# Mutations in a minibinder designed against an Fe2OG dioxygenase domain-containing protein

The target is an Fe2OG dioxygenase domain-containing protein from Pseudomonadota.

Target sequence: MYLWDPLKDFIAYVLGKSSLYRFADPLGACSINVFVNGGKHGWHFDESEFTVTLMLQQPRHGGSFEYVPRIRGLPNERQIVANVLRGGRDHVLELPFKPGTLLIFGGSLTLHRVTVVTGSLKRLVPVLCYSEQTDQRNSDAVRTLFWGRAKPIRQQTAHD

Starting minibinder: DIDAVAISVDDGNLIIYLTVGNSIFVSIFRRGDSRIRLLRFEKVNGDDPDSAEEVRDLRRQALRLARALRR

Folding the sequences together gives this model.
């Protein structure tokens, strides 16, 4: 019933936050990462504290999610990053990320990447964005209400 | 403490991955009409032993996550 709101509350619980807020523009709050043949995302840290993604479509080959957990801020951070960039695998983990998987991930502290995609099948991964600030609220309430059961299409129509 | 949570549904089972440091734990739950039953909880990656206390806490967190997702 409250699948959209319960999802937000669940994510807040997982992250240890007292509250999370959706962005005001649902289209801007949910972007889809698309990787075609040859696409990749190199090793990086995210600027945001966390990322919520949903795997919709896995490529035939490649497109693996690899990470090196919680190394940002460690005394040996630079050494670990340098080793990984040179192809070292000592600290590199791969998380199973198949279609239907929801991933909640702290990408600001954890080095991670998406390996190169090979083949004609695209990698499609929606990214769900939330904020701890309240100042962007326009359309989230409408989408929450409609996914919550009772008001399937709630727009500012002249009839209603 | 927990670095990532990955949640999947496969053939009626709820699968929750929890990562802590270099360790990856998997929990597999059977989804029923009125309850969720833990079928398996194990460490699938990582060489360092975790204390029994840490393992019990992670198992408890996985169960709470599974129950939250059910409703």
């Amino acid at each position: 019933m409250y699948l959209w709101d319960p999802l937000k509350d669940f994510i807040a619980y997982v992250l240890g936050k007292s509250s999370l807020y959706r962005f005001a523009d649902p289209l801007g709050a949910c972007s889809i990462n698309v990787f075609v043949n040859g696409g990749k995302h190199g090793w990086h840290f995210d600027e945001s504290e966390f990322t919520v993604t949903l795997m919709l479509q896995q490529p035939r080959h490649g497109g693996s999610f690899e990470y090196v957990p919680r190394i940002r801020g460690l005394p040996n951070e630079r050494q670990i990053v340098a080793n990984v960039l040179r192809g070292g695998r000592d600290h590199v983990l791969e998380l199973p990320f198949k279609p239907g998987t929801l991933l909640i991930f702290g990408g600001s502290l954890t080095l991670h990447r998406v390996t190169v995609v090979t083949g004609s099948l695209k990698r499609l991964v929606p990214v769900l964005c939330y904020s701890e600030q309240t100042d962007q609220r326009n359309s989230d309430a409408v989408r929450t209400l409609f996914w919550g059961r009772a008001k399937p299409i709630r727009q500012q129509t002249a009839h209603d | 403490d927990i670095d990532a949570v990955a949640i999947s549904v496969d053939d009626g089972n709820l699968i929750i991955y929890l990562t802590v440091g270099n360790s990856i734990f998997v929990s597999i739950f059977r989804r029923g009409d009125s309850r969720i039953r833990l079928l398996r909880f194990e460490k699938v990656n990582g060489d360092d032993p975790d204390s029994a206390e840490e393992v019990r806490d992670l198992r408890r967190q996985a169960l709470r996550l599974a129950r939250a997702l059910r409703r």

The structures are computed, not measured, so every effect on binding should be read as a prediction.

## The first strand and the helix

The first mutant changes valine 5 to alanine in the binder's first strand, and is predicted to hold the target about as tightly as the starting design. Val5 rests against the target's Val14, while its backbone hydrogen-bonds to the target's Ile104. Alanine could preserve that bond, but the mutant's position on the target is too uncertain to tell.

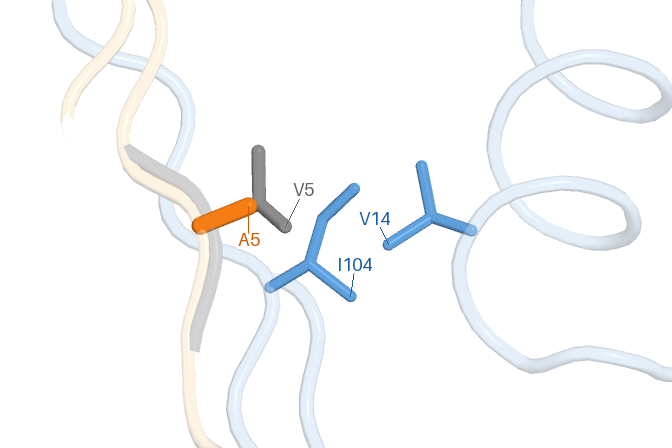
Valine 5 to alanine near the target's Val14 and Ile104, with the old side chain in gray, the new one in orange and target residues in blue. The close-ups each come from a single predicted structure, whose polar contacts are dashed; the text counts only contacts that most of the models share.

With arginine 64 changed to alanine in the binder's helix, the modeled interface is about as good as before. Arg64 forms a hydrogen bond to the target's Tyr13, which alanine only grazes, so the bond appears to contribute little here. The starting design is retained.

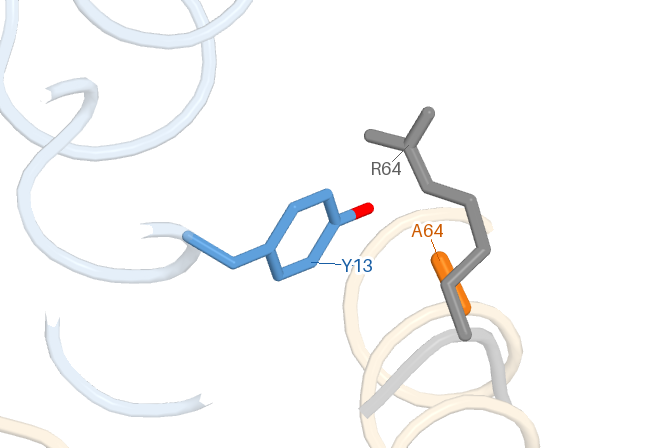
Arginine 64 to alanine beside the target's Tyr13.

## The second strand

Mutating threonine 19 to glycine places the binder above the starting design in predicted binding. Thr19 makes only glancing contact with the target's Tyr67 and Leu95, and glycine just brushes Tyr67. The gains lie elsewhere, as the binder's Ile24 now lies against the target's Leu95 and its Asp3 against the target's Pro69. Removing a branched, partly polar side chain may let the sheet settle closer to this hydrophobic patch. The mutant becomes the best design so far, and Gly19 is carried forward.

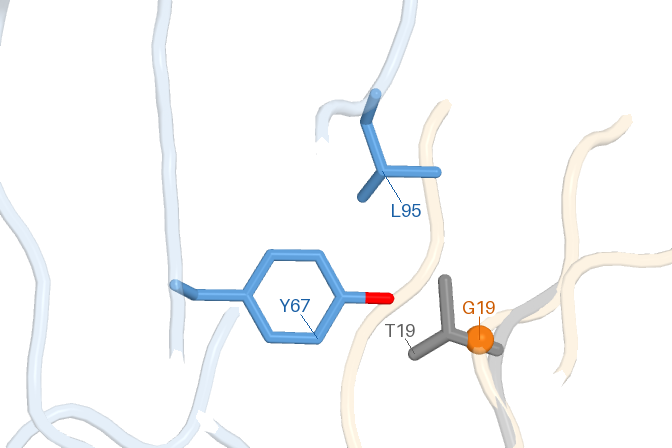
Threonine 19 to glycine with the target's Tyr67 and Leu95.

The mutant that changes tyrosine 17 to tryptophan is computed to be an equivalent binder to the best design so far. Both aromatic side chains cover the target's Leu95 and Pro96. The larger ring finds no additional partner, and Tyr17 stays.

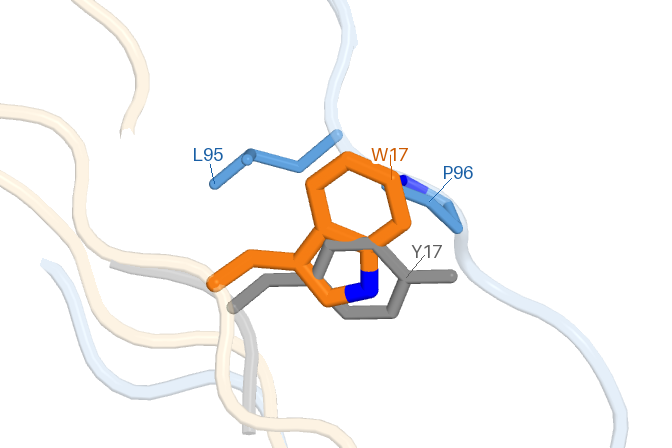
Tyrosine 17 to tryptophan with the target's Leu95 and Pro96.

## The helix and the loop that follows it

Carrying leucine 69 to asparagine, in the loop after its helix, the binder is essentially unchanged in predicted binding. Leu69 leans on the target's Phe10, whereas the polar asparagine has no lasting partner. The binder's Leu65 also leaves Phe10 and Tyr13, and its Ala68 leaves Phe10. New contacts from binder Ala4 to target Tyr67 and from binder Val55 to target Pro96 may compensate, although the binder's Arg59 approaches the target's similarly charged Lys98. The mutation is not kept.

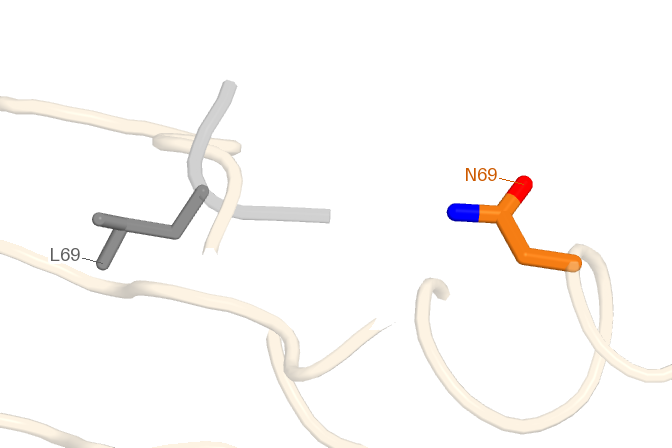
Leucine 69 to asparagine, with the earlier binder superimposed on the new pose and no target residue near enough to draw.

Combining tyrosine 17 to phenylalanine with leucine 65 to tyrosine leaves the predicted affinity much as it is. Phe17 keeps the contacts with the target's Leu95 and Pro96, suggesting that the tyrosine hydroxyl is dispensable. In the helix, Tyr65 meets the target's Phe10 and Tyr13, as leucine does, and also reaches Val14. The wider coverage brings no net benefit in this pair, and neither mutation is adopted.

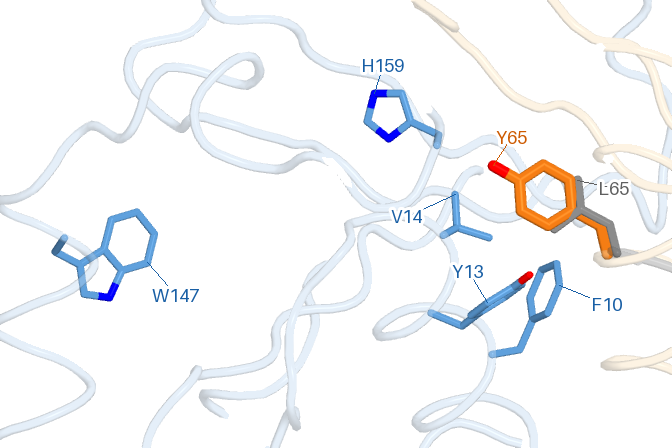
Leucine 65 to tyrosine with the target's Phe10, Tyr13, Val14, Trp147 and His159.

## Polar contacts of the first strand and a loop

Together, serine 8 to asparagine and asparagine 22 to valine are predicted to make the binder hold the target far less tightly. In the best design so far, Ser8 of the first strand sits against the target's Thr101, and Asn22, in a loop, hydrogen-bonds to the target's His91. Valine's side chain cannot form that bond and may suit a turn less well. However, the mutant has no reliable modeled placement, and this pair alone cannot show which mutation is responsible. Both are discarded.

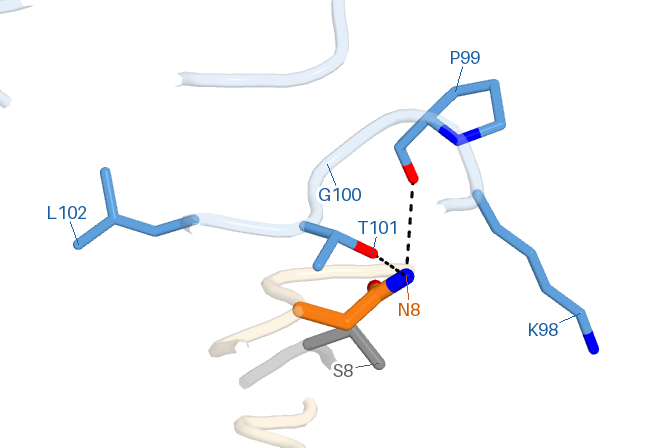
Serine 8 to asparagine near the target's Lys98, Pro99, Gly100, Thr101 and Leu102.

With serine 8 to asparagine alone, the computed interface is about equal to that of the best design so far. Asn8 maintains the contact with the target's Thr101 and adds a hydrogen bond to it, perhaps merely replacing one with water. The preceding loss therefore probably arises from valine at position 22, or from the combination. Ser8 is retained.

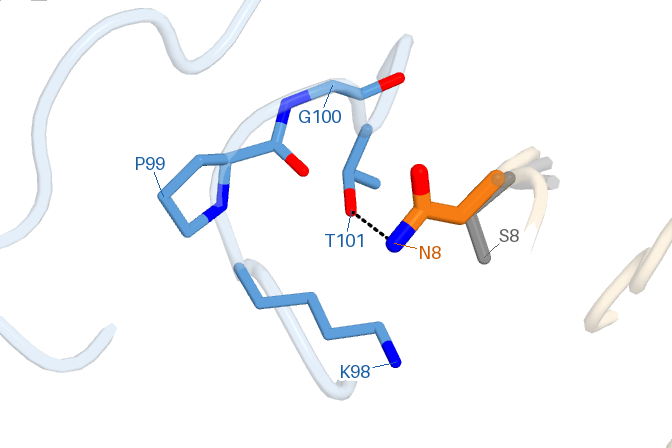
Serine 8 to asparagine with the target's Lys98, Pro99, Gly100 and Thr101.

## The contacts with target Phe10 and Pro96

Mutating leucine 69 to proline puts the binder level with the best design so far in predicted binding. Like asparagine, proline gives up the target's Phe10, and the binder's Leu65 and Ala68 lose the same contacts as before. Meanwhile, binder Ala4 meets target Tyr67, binder Ile7 meets target Leu102, and binder Asp47 hydrogen-bonds to target His91. Contacts elsewhere again seem to offset a looser helix end, and the mutation is set aside.

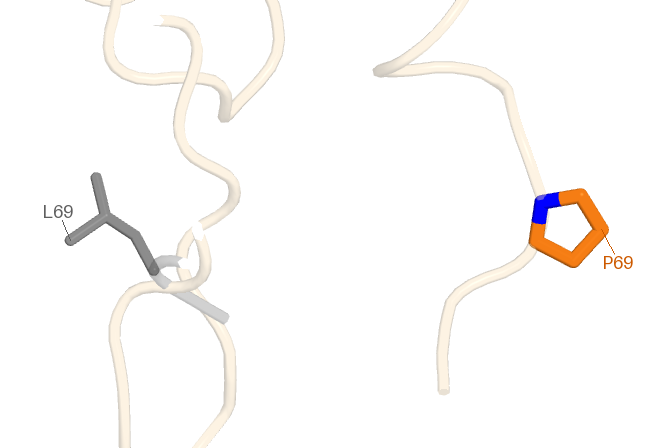
Leucine 69 to proline, with the earlier binder overlaid on the new pose and no target residue within drawing range.

The mutant pairing tyrosine 17 to tryptophan with leucine 69 to isoleucine is expected to bind about as well as the best design so far. Trp17 stays on the target's Pro96 but no longer covers Leu95, and Ile69 takes over leucine's contact with the target's Phe10. Both mutations conserve the character of the side chain, which is consistent with the outcome. Neither is carried forward.

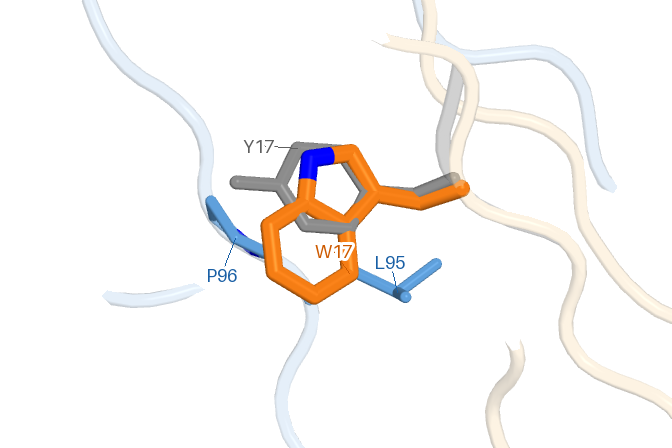
Tyrosine 17 to tryptophan beside the target's Leu95 and Pro96.

## The fourth strand

Carrying asparagine 45 to glutamine, the binder is improved in predicted binding over the best design so far. Asn45 scarcely reaches the target's Leu93. Glutamine offers the same amide on a side chain one carbon longer, and it hydrogen-bonds to the backbone of the target's Glu94, so the extra reach is the likely explanation. The binder's Ile24 also gains contact with the target's Tyr67, while its Asp3 loses the target's Pro69. Gln45 joins Gly19 in the best design so far.

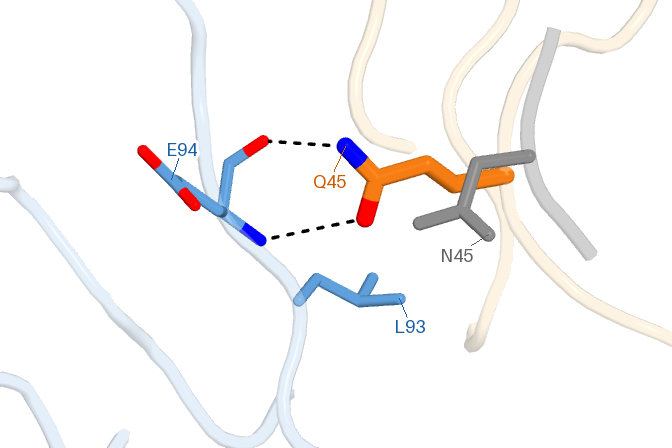
Asparagine 45 to glutamine with the target's Leu93 and Glu94.

## The end of the binder's helix

Introducing leucine 65 to isoleucine together with alanine 68 to proline greatly improves the predicted affinity. Position 65 shifts from the target's Phe10 and Tyr13 to its Val14, while Pro68 retains alanine's contacts with Phe10 and Tyr13. The binder's Arg64 gains hydrogen bonds to Tyr13 that involve the backbone of each residue, and its Ala4 gains contact with the target's Leu95. Proline may fix the end of the helix in a shape that suits these aromatic rings, with isoleucine fitting alongside, but the two contributions cannot be separated. Both enter the best design so far.

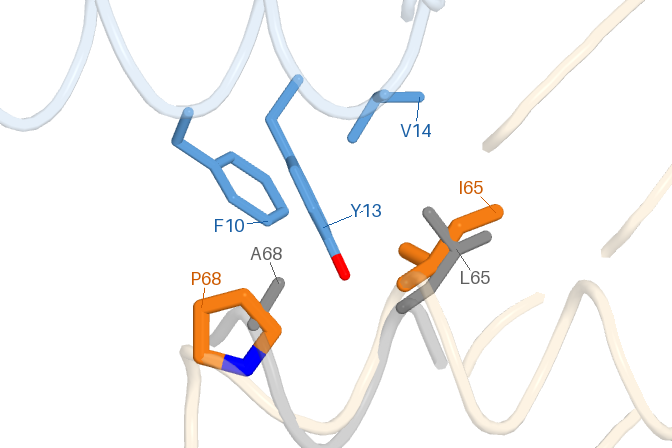
Leucine 65 to isoleucine and alanine 68 to proline with the target's Phe10, Tyr13 and Val14.

## The loops and the first strand

Changing glycine 21 to valine, in the loop after the second strand, is predicted to make the binder hold the target much less tightly. Gly21 lightly contacts the target's Pro69 and Leu93, whereas valine skims Pro69 and Arg70. The binder's Asp1 gains contact with Arg70, but its Ala4 and Ala6 both lose the target's Leu95. A branched side chain may distort the turn or push the sheet away from that leucine. Gly21 is kept.

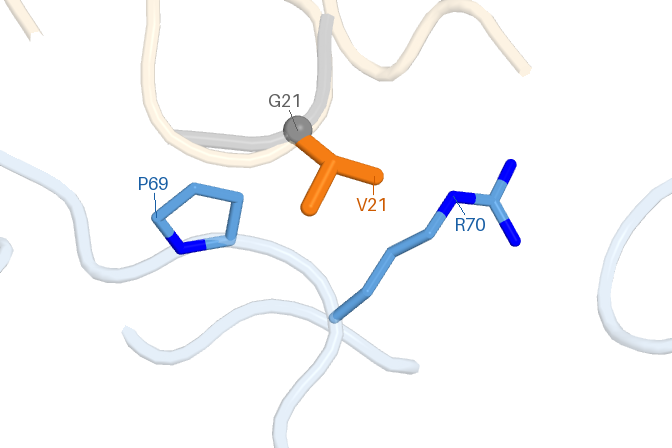
Glycine 21 to valine near the target's Pro69 and Arg70, with the earlier binder superimposed on the new pose.

With proline 68 changed to phenylalanine, the modeled interface is far poorer than that of the best design so far. Phenylalanine still touches the target's Phe10 and Tyr13, and the binder's Tyr17 picks up the target's Leu95. However, the binder's Arg64 loses its backbone hydrogen bond to Tyr13, and its Ala4 loses Leu95. Both contacts appeared when Ile65 and Pro68 were introduced, suggesting that proline's compact, rigid ring supports an arrangement that a bulky aromatic cannot. Pro68 stays.

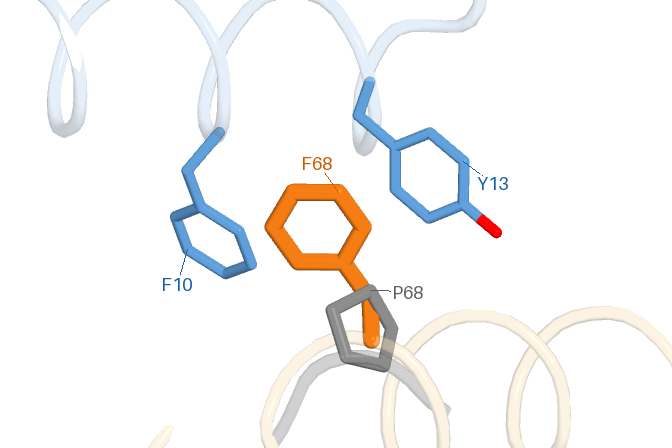
Proline 68 to phenylalanine with the target's Phe10 and Tyr13.

Mutating valine 5 to alanine along with aspartate 10 to glutamate leaves the binder level with the best design so far in predicted binding. Ala5 loses the target's Val14 but preserves the backbone bond to Ile104. Neither acid at position 10 has a stable partner, although Asp10 forms a salt bridge with the target's Lys98 in the starting design.

Elsewhere, binder Ala4 trades target Leu95 and Phe105 for Tyr67, and binder Pro68 loses target Phe10. The binder's Asp3 and Tyr17 gain the target's Pro69 and Leu95, respectively. These exchanges apparently balance, so losing the contact between Ala4 and Leu95 need not be costly in itself. Neither mutation is retained.

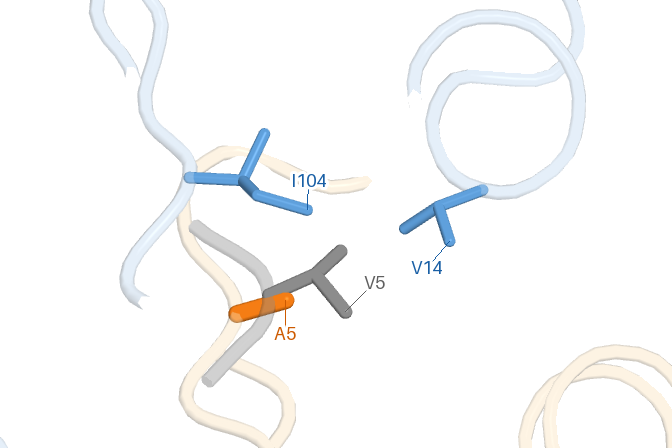
Valine 5 to alanine beside the target's Val14 and Ile104.

The mutant combining alanine 4 to isoleucine with leucine 69 to isoleucine is computed to be a far weaker binder than the best design so far. Ala4 fits against the target's Leu95 and Phe105, but the mutant adopts a different pose in which Ile4 meets the target's Phe50. Ile69 still contacts the target's Phe10. Since Ile69 is tolerated in an earlier pair, crowding by Ile4 is the likelier cause, though that mutation is not tested alone. Both are discarded.

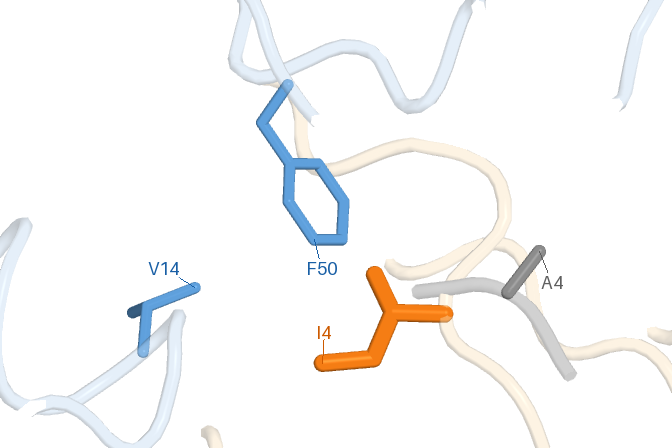
Alanine 4 to isoleucine with the target's Val14 and Phe50, with the earlier binder overlaid on the new pose.

## What the target asks of a binder

The best design overall carries threonine 19 to glycine, asparagine 45 to glutamine, leucine 65 to isoleucine and alanine 68 to proline. It is predicted to bind far better than the starting design, and its interface is modeled with confidence.

Final sequence: DIDAVAISVDDGNLIIYLGVGNSIFVSIFRRGDSRIRLLRFEKVQGDDPDSAEEVRDLRRQALRIARPLRR

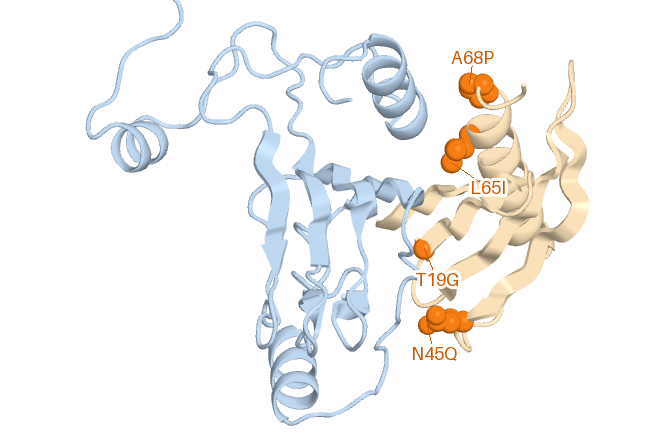
The final complex, with the target in pale blue, the binder in pale orange and the side chains that differ from the start as orange spheres.

The predictions favor a binder whose first strand extends the target's sheet, with backbone bonds from Asp3, Val5 and Ile7 to the target's Gly106, Ile104 and Leu102. Asp3 adds a salt bridge to the target's Arg70. Around the target's Tyr67, Leu93 and Leu95, they favor small binder residues (Ala4, Ala6, Gly19 and Gly21) and a hydrophobic Ile24. Position 45 benefits from an amide long enough to reach the backbone of the target's Glu94, while any of the three aromatics tried at position 17 can cover its Pro96.

Against the target's Phe10, Tyr13 and Val14, the preferred arrangement is Ile65 with a compact Pro68, accompanied by hydrogen bonds from Arg64. Binder positions 5, 8, 10 and 69 appear tolerant in the designs where they are varied. The predictions argue against valine at position 21 and phenylalanine at 68 and, less certainly because each is tested only in a pair, against isoleucine at 4 and valine at 22.